Designing a minibinder against HemX

The target is the HemX protein from Paenibacillus.

Target sequence: MNTPLDPAVSQQPLVRTSKPSTVTEKQVKSKGKVRGRTYLFLFMAWSLLITGGLYGAKLYTDYMRQQITAQIAQQTEQQLLVVQQDYQKQLGQLKESVSGDLNKMQTKIDSLNELLAFTKDSANSKTDNSNQLYTQLAEVKKKLDELKKNLDTLQ

Starting binder sequence: PLPILLPILRIVTEIIIEPTTIIRILRERARREGPSEPEREMIEEAEDLRRLAERALAKIAREIIEELGN

This is the structural model for those sequences.
């Protein structure tokens, strides 16, 4: 099977680069050149037929694929355009609606801070709970500001 | 747009947790000392804040589901 009759291989079979060079196909083993030539010619003819058949099938397949791909691309393009326009409208509506909710949430946070400051001045205030509430309100405000920033990047 | 919506969803979910904690603290405080008008208003405002956050969450989650689904 493997008859790499490459005579150049004999001296450095170990230190081969990863390139299998040196396949000198003309000097295979032996046999009469007439027989080698006939066998080579038959192999070339068979390879040409296979290559031509594959190439012809590839051309026909490429033509069919191009027709199908163009049809799919056109249909996808139209659906994508409609979806993109509707998506941008939905995204704008989402941004406006959520932004309105965020503004209302900011108002509620401001009201809570005011009420907390008022109750902190009362004679029976509990400093631990008030500090915990201020911390929670500050965290909500921080997350609200982060949310507003991320919402602005939506477009 | 989905990479932007997911961080937004995470932030809104975290925002909902904070008003819930505030409401619990305020209700415990009112139970111990009796409700006062400012504390009742604080509970009401915190509940409104939670409702607003839940409404925003629902809007964002619906958009994400529509982008992921059909």
């Amino acid at each position: 099977m493997n008859t790499p009759l490459d005579p150049a291989v004999s001296q450095q079979p170990l230190v081969r680069t990863s390139k299998p060079s040196t396949v000198t196909e003309k000097q295979v083993k032996s046999k009469g050149k007439v027989r080698g030539r006939t066998y080579l010619f038959l192999f070339m003819a068979w390879s040409l037929l296979i290559t031509g058949g594959l190439y012809g099938a590839k051309l026909y397949t490429d033509y069919m694929r191009q027709q199908i791909t163009a049809q799919i691309a056109q249909q996808t393009e139209q659906q994508l355009l409609v979806v993109q326009q509707d998506y941008q409208k939905q995204l704008g509506q989402l941004k406006e609606s959520v932004s309105g909710d965020l503004n209302k949430m900011q108002t509620k946070i401001d009201s809570l801070n005011e009420l907390l400051a008022f109750t902190k001045d009362s004679a029976n205030s509990k400093t631990d709970n008030s500090n915990q509430l201020y911390t929670q309100l500050a965290e909500v405000k921080k997350k609200l500001d982060e949310l507003k920033k991320n919402l602005d990047t939506l477009q | 747009p989905l990479p932007i919506l997911l961080p937004i969803l995470r932030i809104v979910t975290e925002i909902i947790i904070e008003p819930t904690t505030i409401i619990r603290i305020l209700r415990e405080r009112a139970r111990r000392e009796g409700p006062s008008e400012p504390e009742r208003e604080m509970i009401e405002e915190a509940e409104d804040l939670r409702r607003l956050a839940e409404r925003a969450l629902a809007k964002i989650a619906r958009e994400i589901i529509e982008e992921l689904g059909n």

All structures and outcomes here are computed predictions, with nothing measured in a laboratory.

1. Problem: The starting binder is the first incumbent, the best design so far. How does it fare with arginine in place of Asp48 and alanine in place of Leu52? Solution: The variant ranks far worse and is discarded. In the incumbent, Asp48 forms a salt bridge with target Lys108, and Leu52 lies against target Lys104 and Met105. The variant cannot be placed reliably on the target. Arginine may repel Lys108 and alanine may leave a gap, but neither effect is isolated.

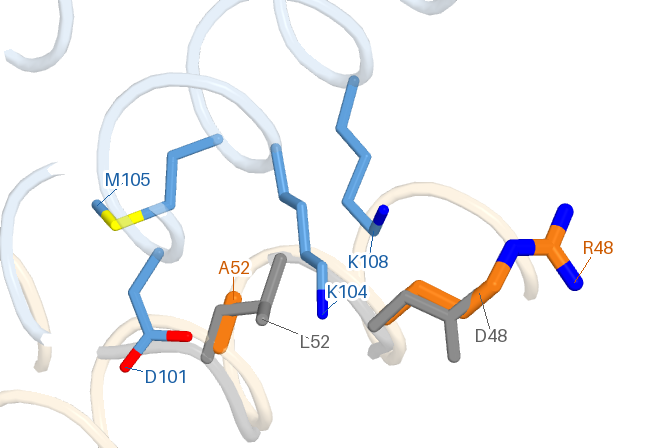
Arginine in place of Asp48 and alanine in place of Leu52, with old side chains gray, new ones orange, and target Asp101, Lys104, Met105 and Lys108 blue. Each close-up shows one of several predicted models, with close polar atoms joined by dashes; the text goes by what most predictions agree on, which may be fewer bonds.

2. Problem: What happens when the binder has tyrosine in place of Ile8 and aspartate in place of Val12? Solution: Predicted binding is about the same, so the incumbent stays. Ile8 touches target Leu147, Asn150 and Leu151, whereas tyrosine meets Asn150 and Leu154 and hydrogen-bonds to the Asn150 backbone. Aspartate keeps little of valine's contact with target Leu147. Elsewhere, binder Pro19 gains target Val140 and binder Glu67 loses target Tyr87, so gains and losses may cancel.

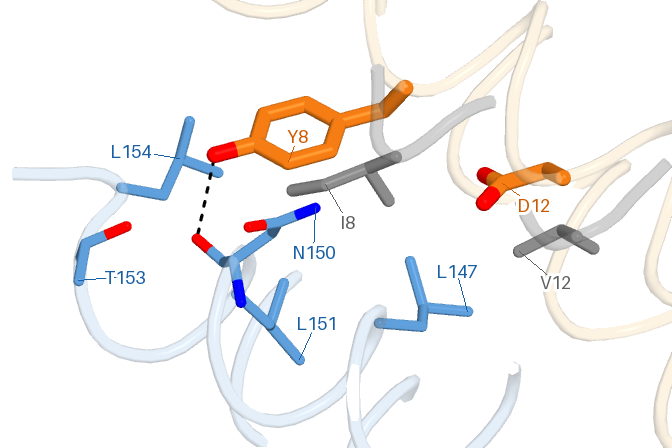
Tyrosine in place of Ile8 and aspartate in place of Val12, with target Leu147, Asn150, Leu151 and Leu154.

3. Problem: Does glutamate in place of binder Asp48 make a difference? Solution: The variant ranks level with the incumbent and is not kept. The longer side chain still rests against target Lys108 but no longer forms the salt bridge. That bridge therefore seems dispensable, at least while the position remains negatively charged.

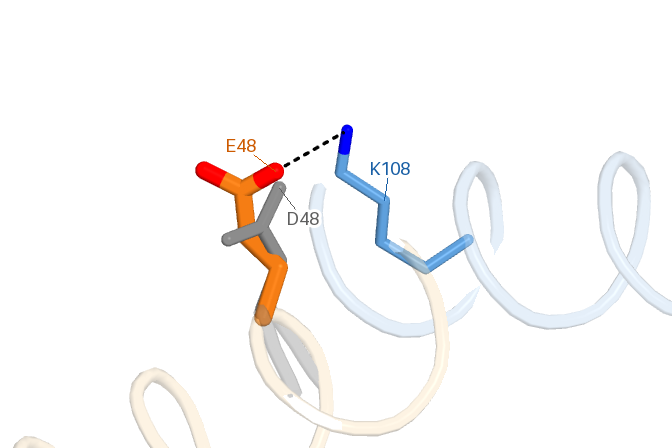
Glutamate in place of Asp48, with target Lys108.

4. Problem: What is the effect of histidine in place of binder Arg10? Solution: Predicted binding hardly changes, and the incumbent stands. Neither side chain makes a consistent contact with the target, which probably explains the tolerance. Binder Ile4 picks up target Thr153, with no evident benefit.

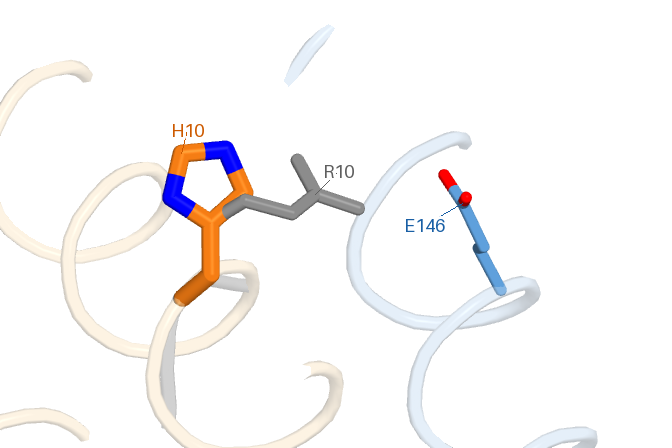
Histidine in place of Arg10, with target Glu146.

5. Problem: How does the binder fare with arginine in place of Glu41 and glutamate in place of Asp48? Solution: It ranks about the same, and neither substitution is retained. Arginine leans on target Leu115 as Glu41 does, suggesting that this contact depends on the side chain's carbon atoms more than its charge. Glu48 again touches target Lys108 without a salt bridge, and binder Ala53 loses target Met105.

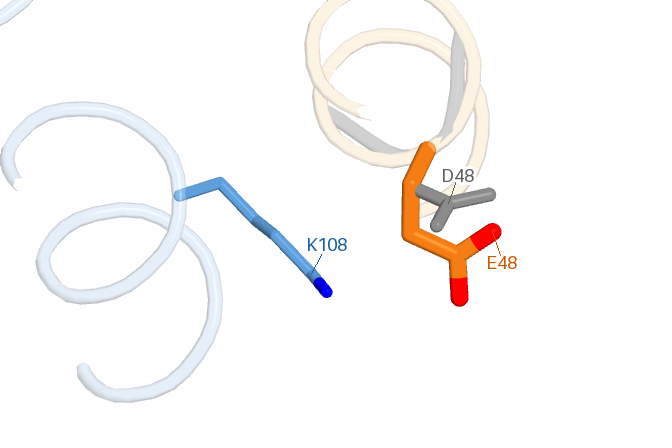
Glutamate in place of Asp48, shown with target Lys108.

6. Problem: What follows from giving the binder arginine in place of Pro38 and arginine in place of Lys59? Solution: The pair is predicted to impair binding and is dropped. Pro38 touches target Phe118 and Thr119, but Arg38 keeps only Phe118. Arg59 preserves the salt bridge with target Asp101 while losing lysine's hydrogen bond to Ser97 and its contact with Val98. Binder Met42 and Ala46 also lose target Thr119 and Leu112, respectively. The second helix may sit less snugly, though either substitution could be responsible.

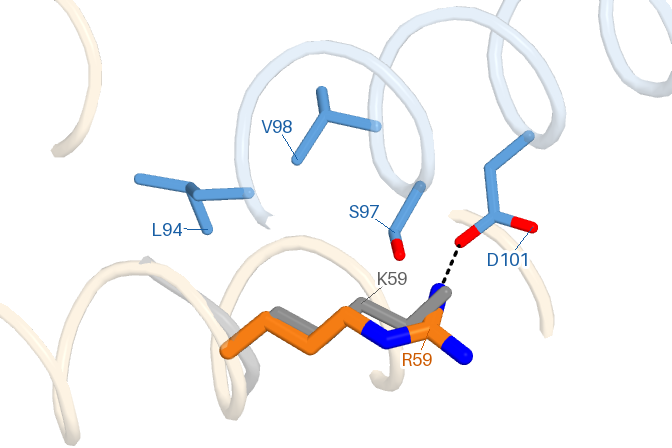
Arginine in place of Lys59, with target Leu94, Ser97, Val98 and Asp101.

7. Problem: How does isoleucine in place of binder Leu49 compare? Solution: There is no clear predicted gain or loss, so leucine stays. Both side chains nestle against target Met105, Lys108 and Ile109. Binder Glu45 and Ala46 lose touch with target Leu112, but a nonpolar residue of equal size appears to serve despite its different branching.

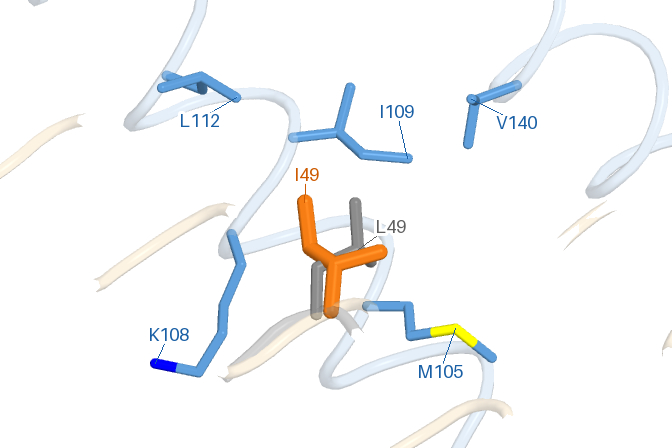
Isoleucine in place of Leu49, with target Met105, Lys108, Ile109 and Leu112.

8. Problem: What does methionine in place of binder Ile8 do? Solution: It is predicted to improve binding, and this variant becomes the incumbent. Methionine touches the same target residues as isoleucine: Leu147, Asn150 and Leu151. The new contacts come a helical turn away, where binder Ile4 now meets target Asn150 and Thr153. A flexible, unbranched side chain may let this end of the first helix settle more closely.

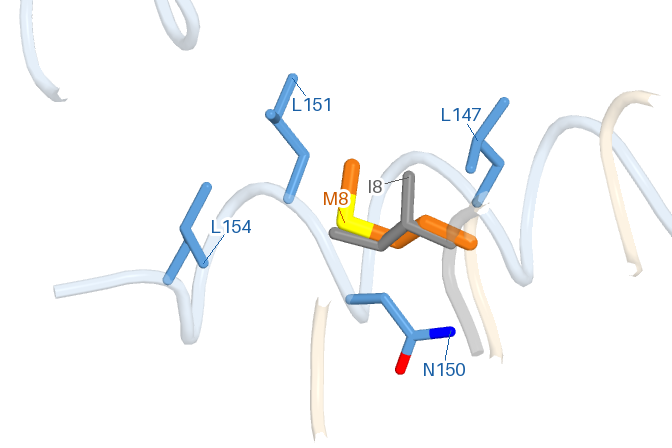
Methionine in place of Ile8, with target Leu147, Asn150, Leu151 and Leu154.

9. Problem: With Met8 carried forward, how does the binder respond to lysine in place of Leu49 and serine in place of Glu66? Solution: Predicted binding is far weaker, and the variant is rejected. No reliable bound arrangement emerges, leaving only the old contacts to reason from. Leu49 sits among target Met105, Lys108 and Ile109, whereas Glu66 merely grazes target Gln90. Lysine is the likelier cause, since it would put a positive charge against nonpolar side chains and beside another lysine, but it is not tested alone.

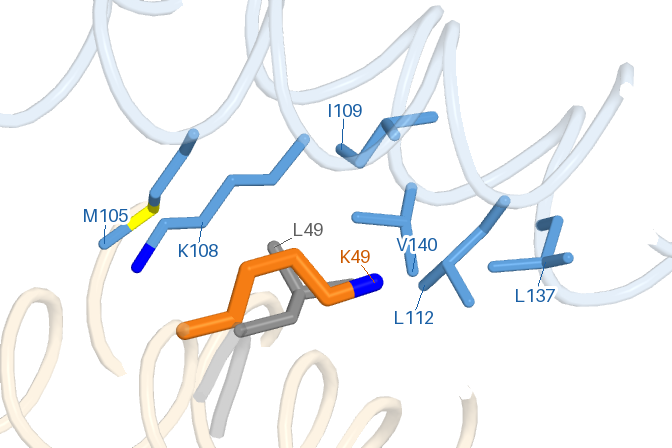
Lysine in place of Leu49, with target Met105, Lys108, Ile109 and Leu112.

10. Problem: What comes of methionine in place of Ile22 and glutamine in place of Glu63 in the binder? Solution: The variant ranks better and takes over as incumbent, with both substitutions. Met22 keeps isoleucine's contacts with target Leu133, Gln136 and Leu137 and also reaches Leu112, linking two helical stretches of the target. Gln63 rests on target Leu94 as glutamate does, while binder Leu52 loses a contact with target Lys108. Methionine's reach is a plausible explanation, but removing a charge beside a leucine could also help.

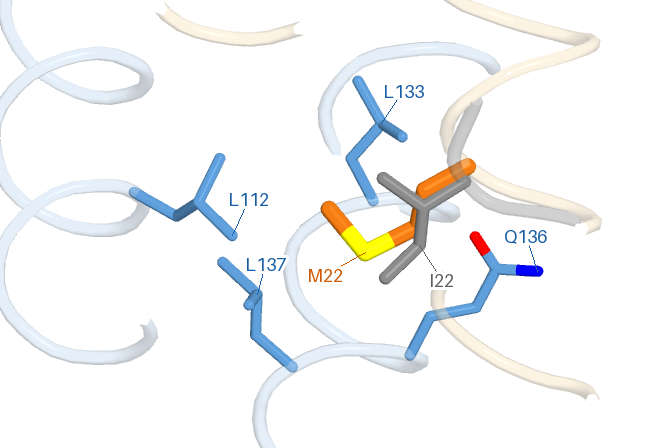
Methionine in place of Ile22, with target Leu112, Leu133, Gln136 and Leu137.

11. Problem: The incumbent now carries Met8, Met22 and Gln63. How does it fare with tryptophan in place of Glu41? Solution: The ranking is essentially unchanged, and Glu41 remains. Despite its large ring, tryptophan finds only target Leu115, the same partner as glutamate. Binder Leu52 regains target Lys108, but the extra bulk seems to offer little.

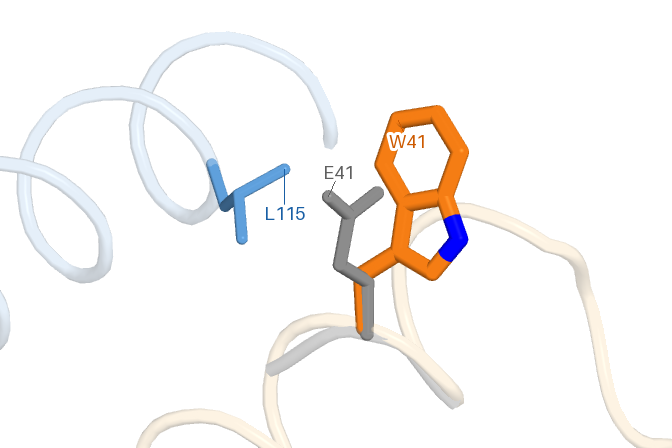
Tryptophan in place of Glu41, with target Leu115.

12. Problem: What if the binder has asparagine in place of Ile11 and histidine in place of Glu18? Solution: Predicted binding holds steady, and so does the incumbent. Ile11 lies against target Lys143, Glu146 and Leu147, which asparagine only brushes. His18 keeps the contact with target Val140, adds Glu139 and hydrogen-bonds to Gln136. The changes might offset each other, or each might matter little.

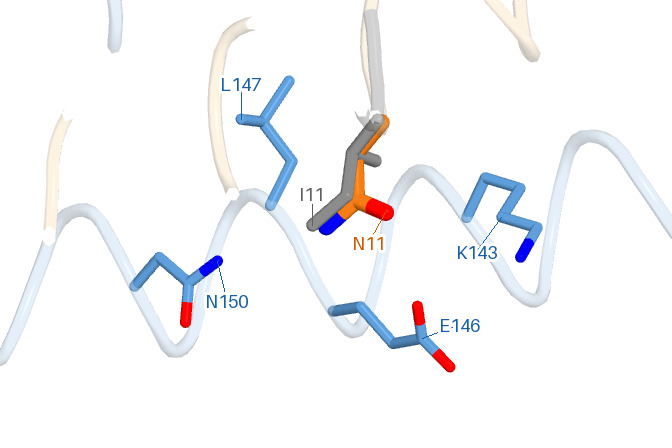
Asparagine in place of Ile11, with target Lys143, Glu146, Leu147 and Asn150.

13. Problem: Where does a variant with isoleucine in place of binder Pro38 rank? Solution: It ranks alongside the incumbent and is set aside. Isoleucine keeps target Phe118 and trades Thr119 for Leu115, while binder Met42 also loses Thr119. Proline thus appears replaceable, and the lost Thr119 contacts alone are unlikely to explain the outcome of variant 6.

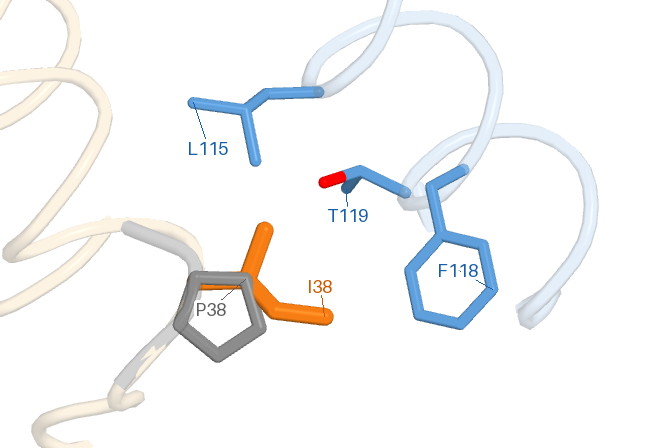
Isoleucine in place of Pro38, with target Leu115, Phe118 and Thr119.

14. Problem: Does leucine in place of binder Ile25 alter predicted binding? Solution: Not appreciably, so isoleucine is retained. Both touch target Gln132 and Leu133, while packing against target Asn129 gives way to a backbone hydrogen bond. Binder Glu18 also comes near the similarly charged target Glu139. Either nonpolar shape seems adequate here.

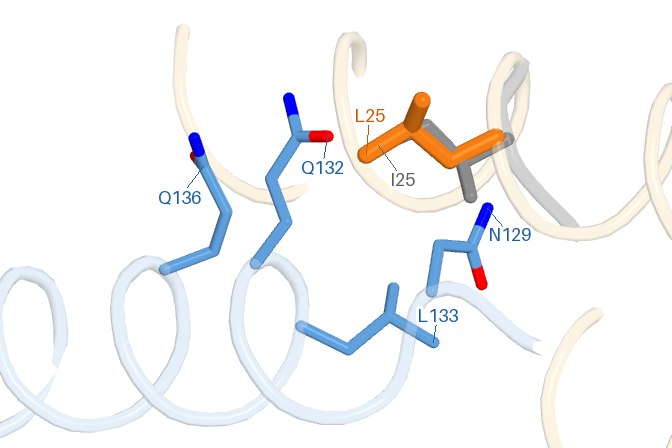
Leucine in place of Ile25, with target Asn129, Gln132, Leu133 and Gln136.

15. Problem: What is the result of valine in place of binder Met8? Solution: The substitution is predicted to diminish binding, and methionine stays. Valine still touches target Leu147 and Asn150 but falls short of Leu151. Binder Ile4 also loses target Asn150 and Thr153, the contacts that arrive with methionine. A short, branched side chain probably fills this site less well.

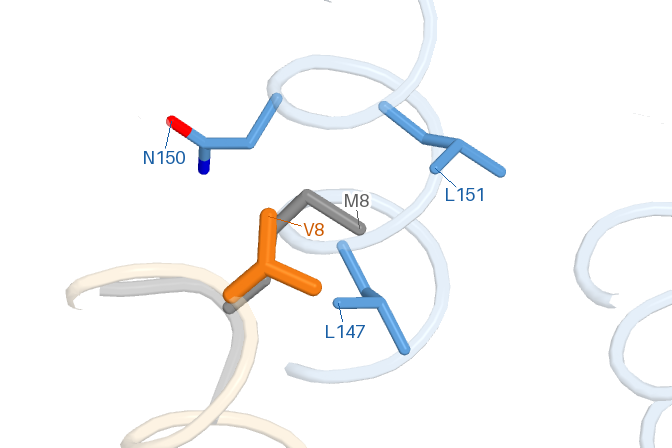
Valine in place of Met8, with target Leu147, Asn150 and Leu151.

16. Problem: How does asparagine in place of binder Ile11 fare on its own? Solution: It ranks about the same and is not adopted. Isoleucine's packing against target Lys143, Glu146 and Leu147 again dwindles to glancing contact. With no histidine at binder position 18 to compensate, this suggests that the packing contributes little.

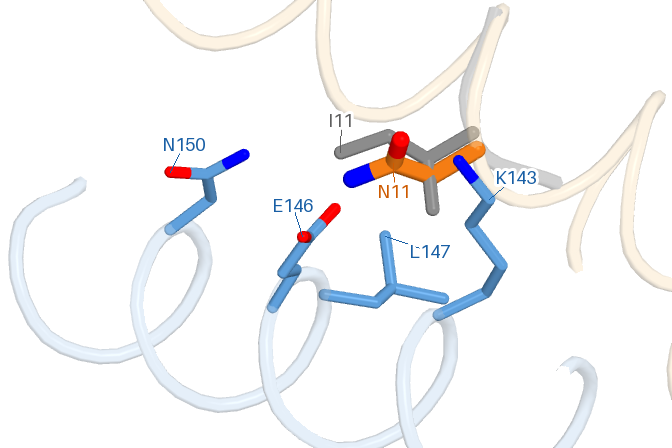
Asparagine in place of Ile11, shown with target Lys143, Glu146, Leu147 and Asn150.

17. Problem: What happens when the binder combines asparagine in place of Ile11 with histidine in place of Leu57? Solution: Predicted binding is little changed, and the incumbent remains. Asn11 only skims the target, and position 57 has no lasting contact with it before or after. Binder Ile15 loses target Met105, and binder Met22 loses target Leu112. That these losses are tolerated is a reason for caution in crediting the Leu112 contact for the outcome of variant 10.

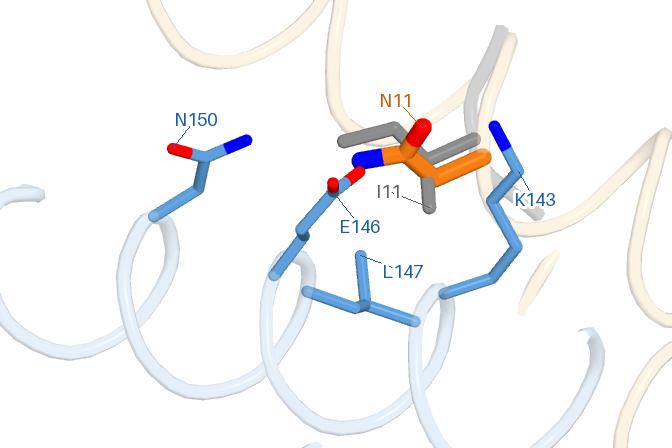
Target Lys143, Glu146, Leu147 and Asn150, with asparagine in place of binder Ile11.

18. Problem: How does the binder do with arginine in place of Glu41 and alanine in place of Glu66? Solution: The variant ranks roughly level, and neither substitution is carried forward. Arginine again maintains the contact with target Leu115. Alanine gives up the hydrogen bond that Glu66 makes to target Gln90 in this incumbent, while binder Arg29 gains a contact with target Asn129. The hydrogen bond appears to be optional.

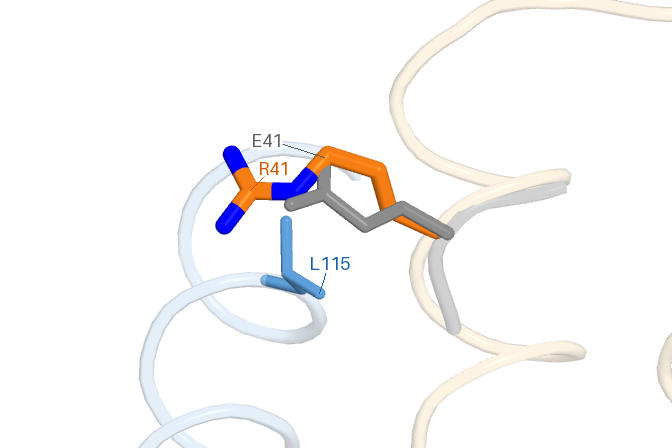
Arginine in place of Glu41, with target Leu115.

The best design overall is variant 10, with methionine in place of Ile8, methionine in place of Ile22 and glutamine in place of Glu63. It ranks far better than the starting binder, and its interface is predicted with confidence.

Final binder sequence: PLPILLPMLRIVTEIIIEPTTMIRILRERARREGPSEPEREMIEEAEDLRRLAERALAKIARQIIEELGN

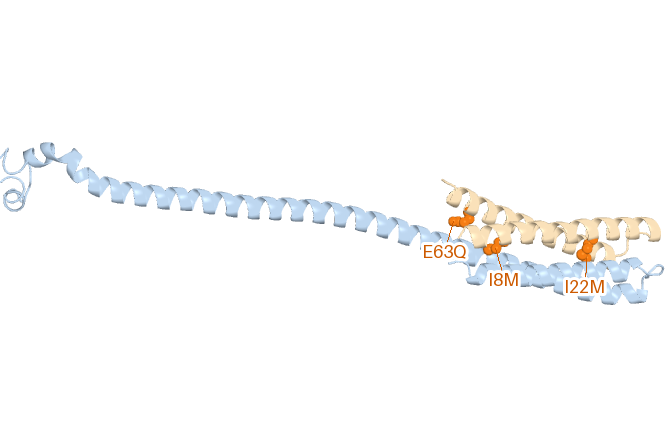
The final complex, with the target pale blue, the binder pale orange and the side chains that differ from the start as orange spheres.

The predictions favor a binder whose two helices lay nonpolar side chains along the target's helices. On the first binder helix, position 8 does best with methionine, long and flexible, against target Leu147, Asn150 and Leu151. Methionine at 22, facing target Leu112, Leu133 and Leu137, is favored together with neutral glutamine at 63 on the second helix, beside target Leu94. Their separate contributions are unknown. Binder Ile15 and Met42 also pack broadly, though no variant tests them.

On the second helix, the predictions favor leucine or isoleucine at 49, against target Met105 and Ile109. They also support keeping an acidic residue at 48 near target Lys108, leucine at 52 against target Met105, and lysine at 59 near target Ser97 and Asp101, although the evidence against changing these comes from paired substitutions. Binder positions 10, 11, 25, 41 and 57 tolerate the alternatives tried, and 38 accepts proline or isoleucine.

The changes to avoid in the binder are shortening position 8 to valine and pairing arginines at 38 and 59. Above all, the predictions argue for leaving the patch that faces target Met105 and Lys108 well packed and free of added positive charge: both large predicted losses come from variants that, alongside another substitution, put a basic side chain at binder position 48 or 49.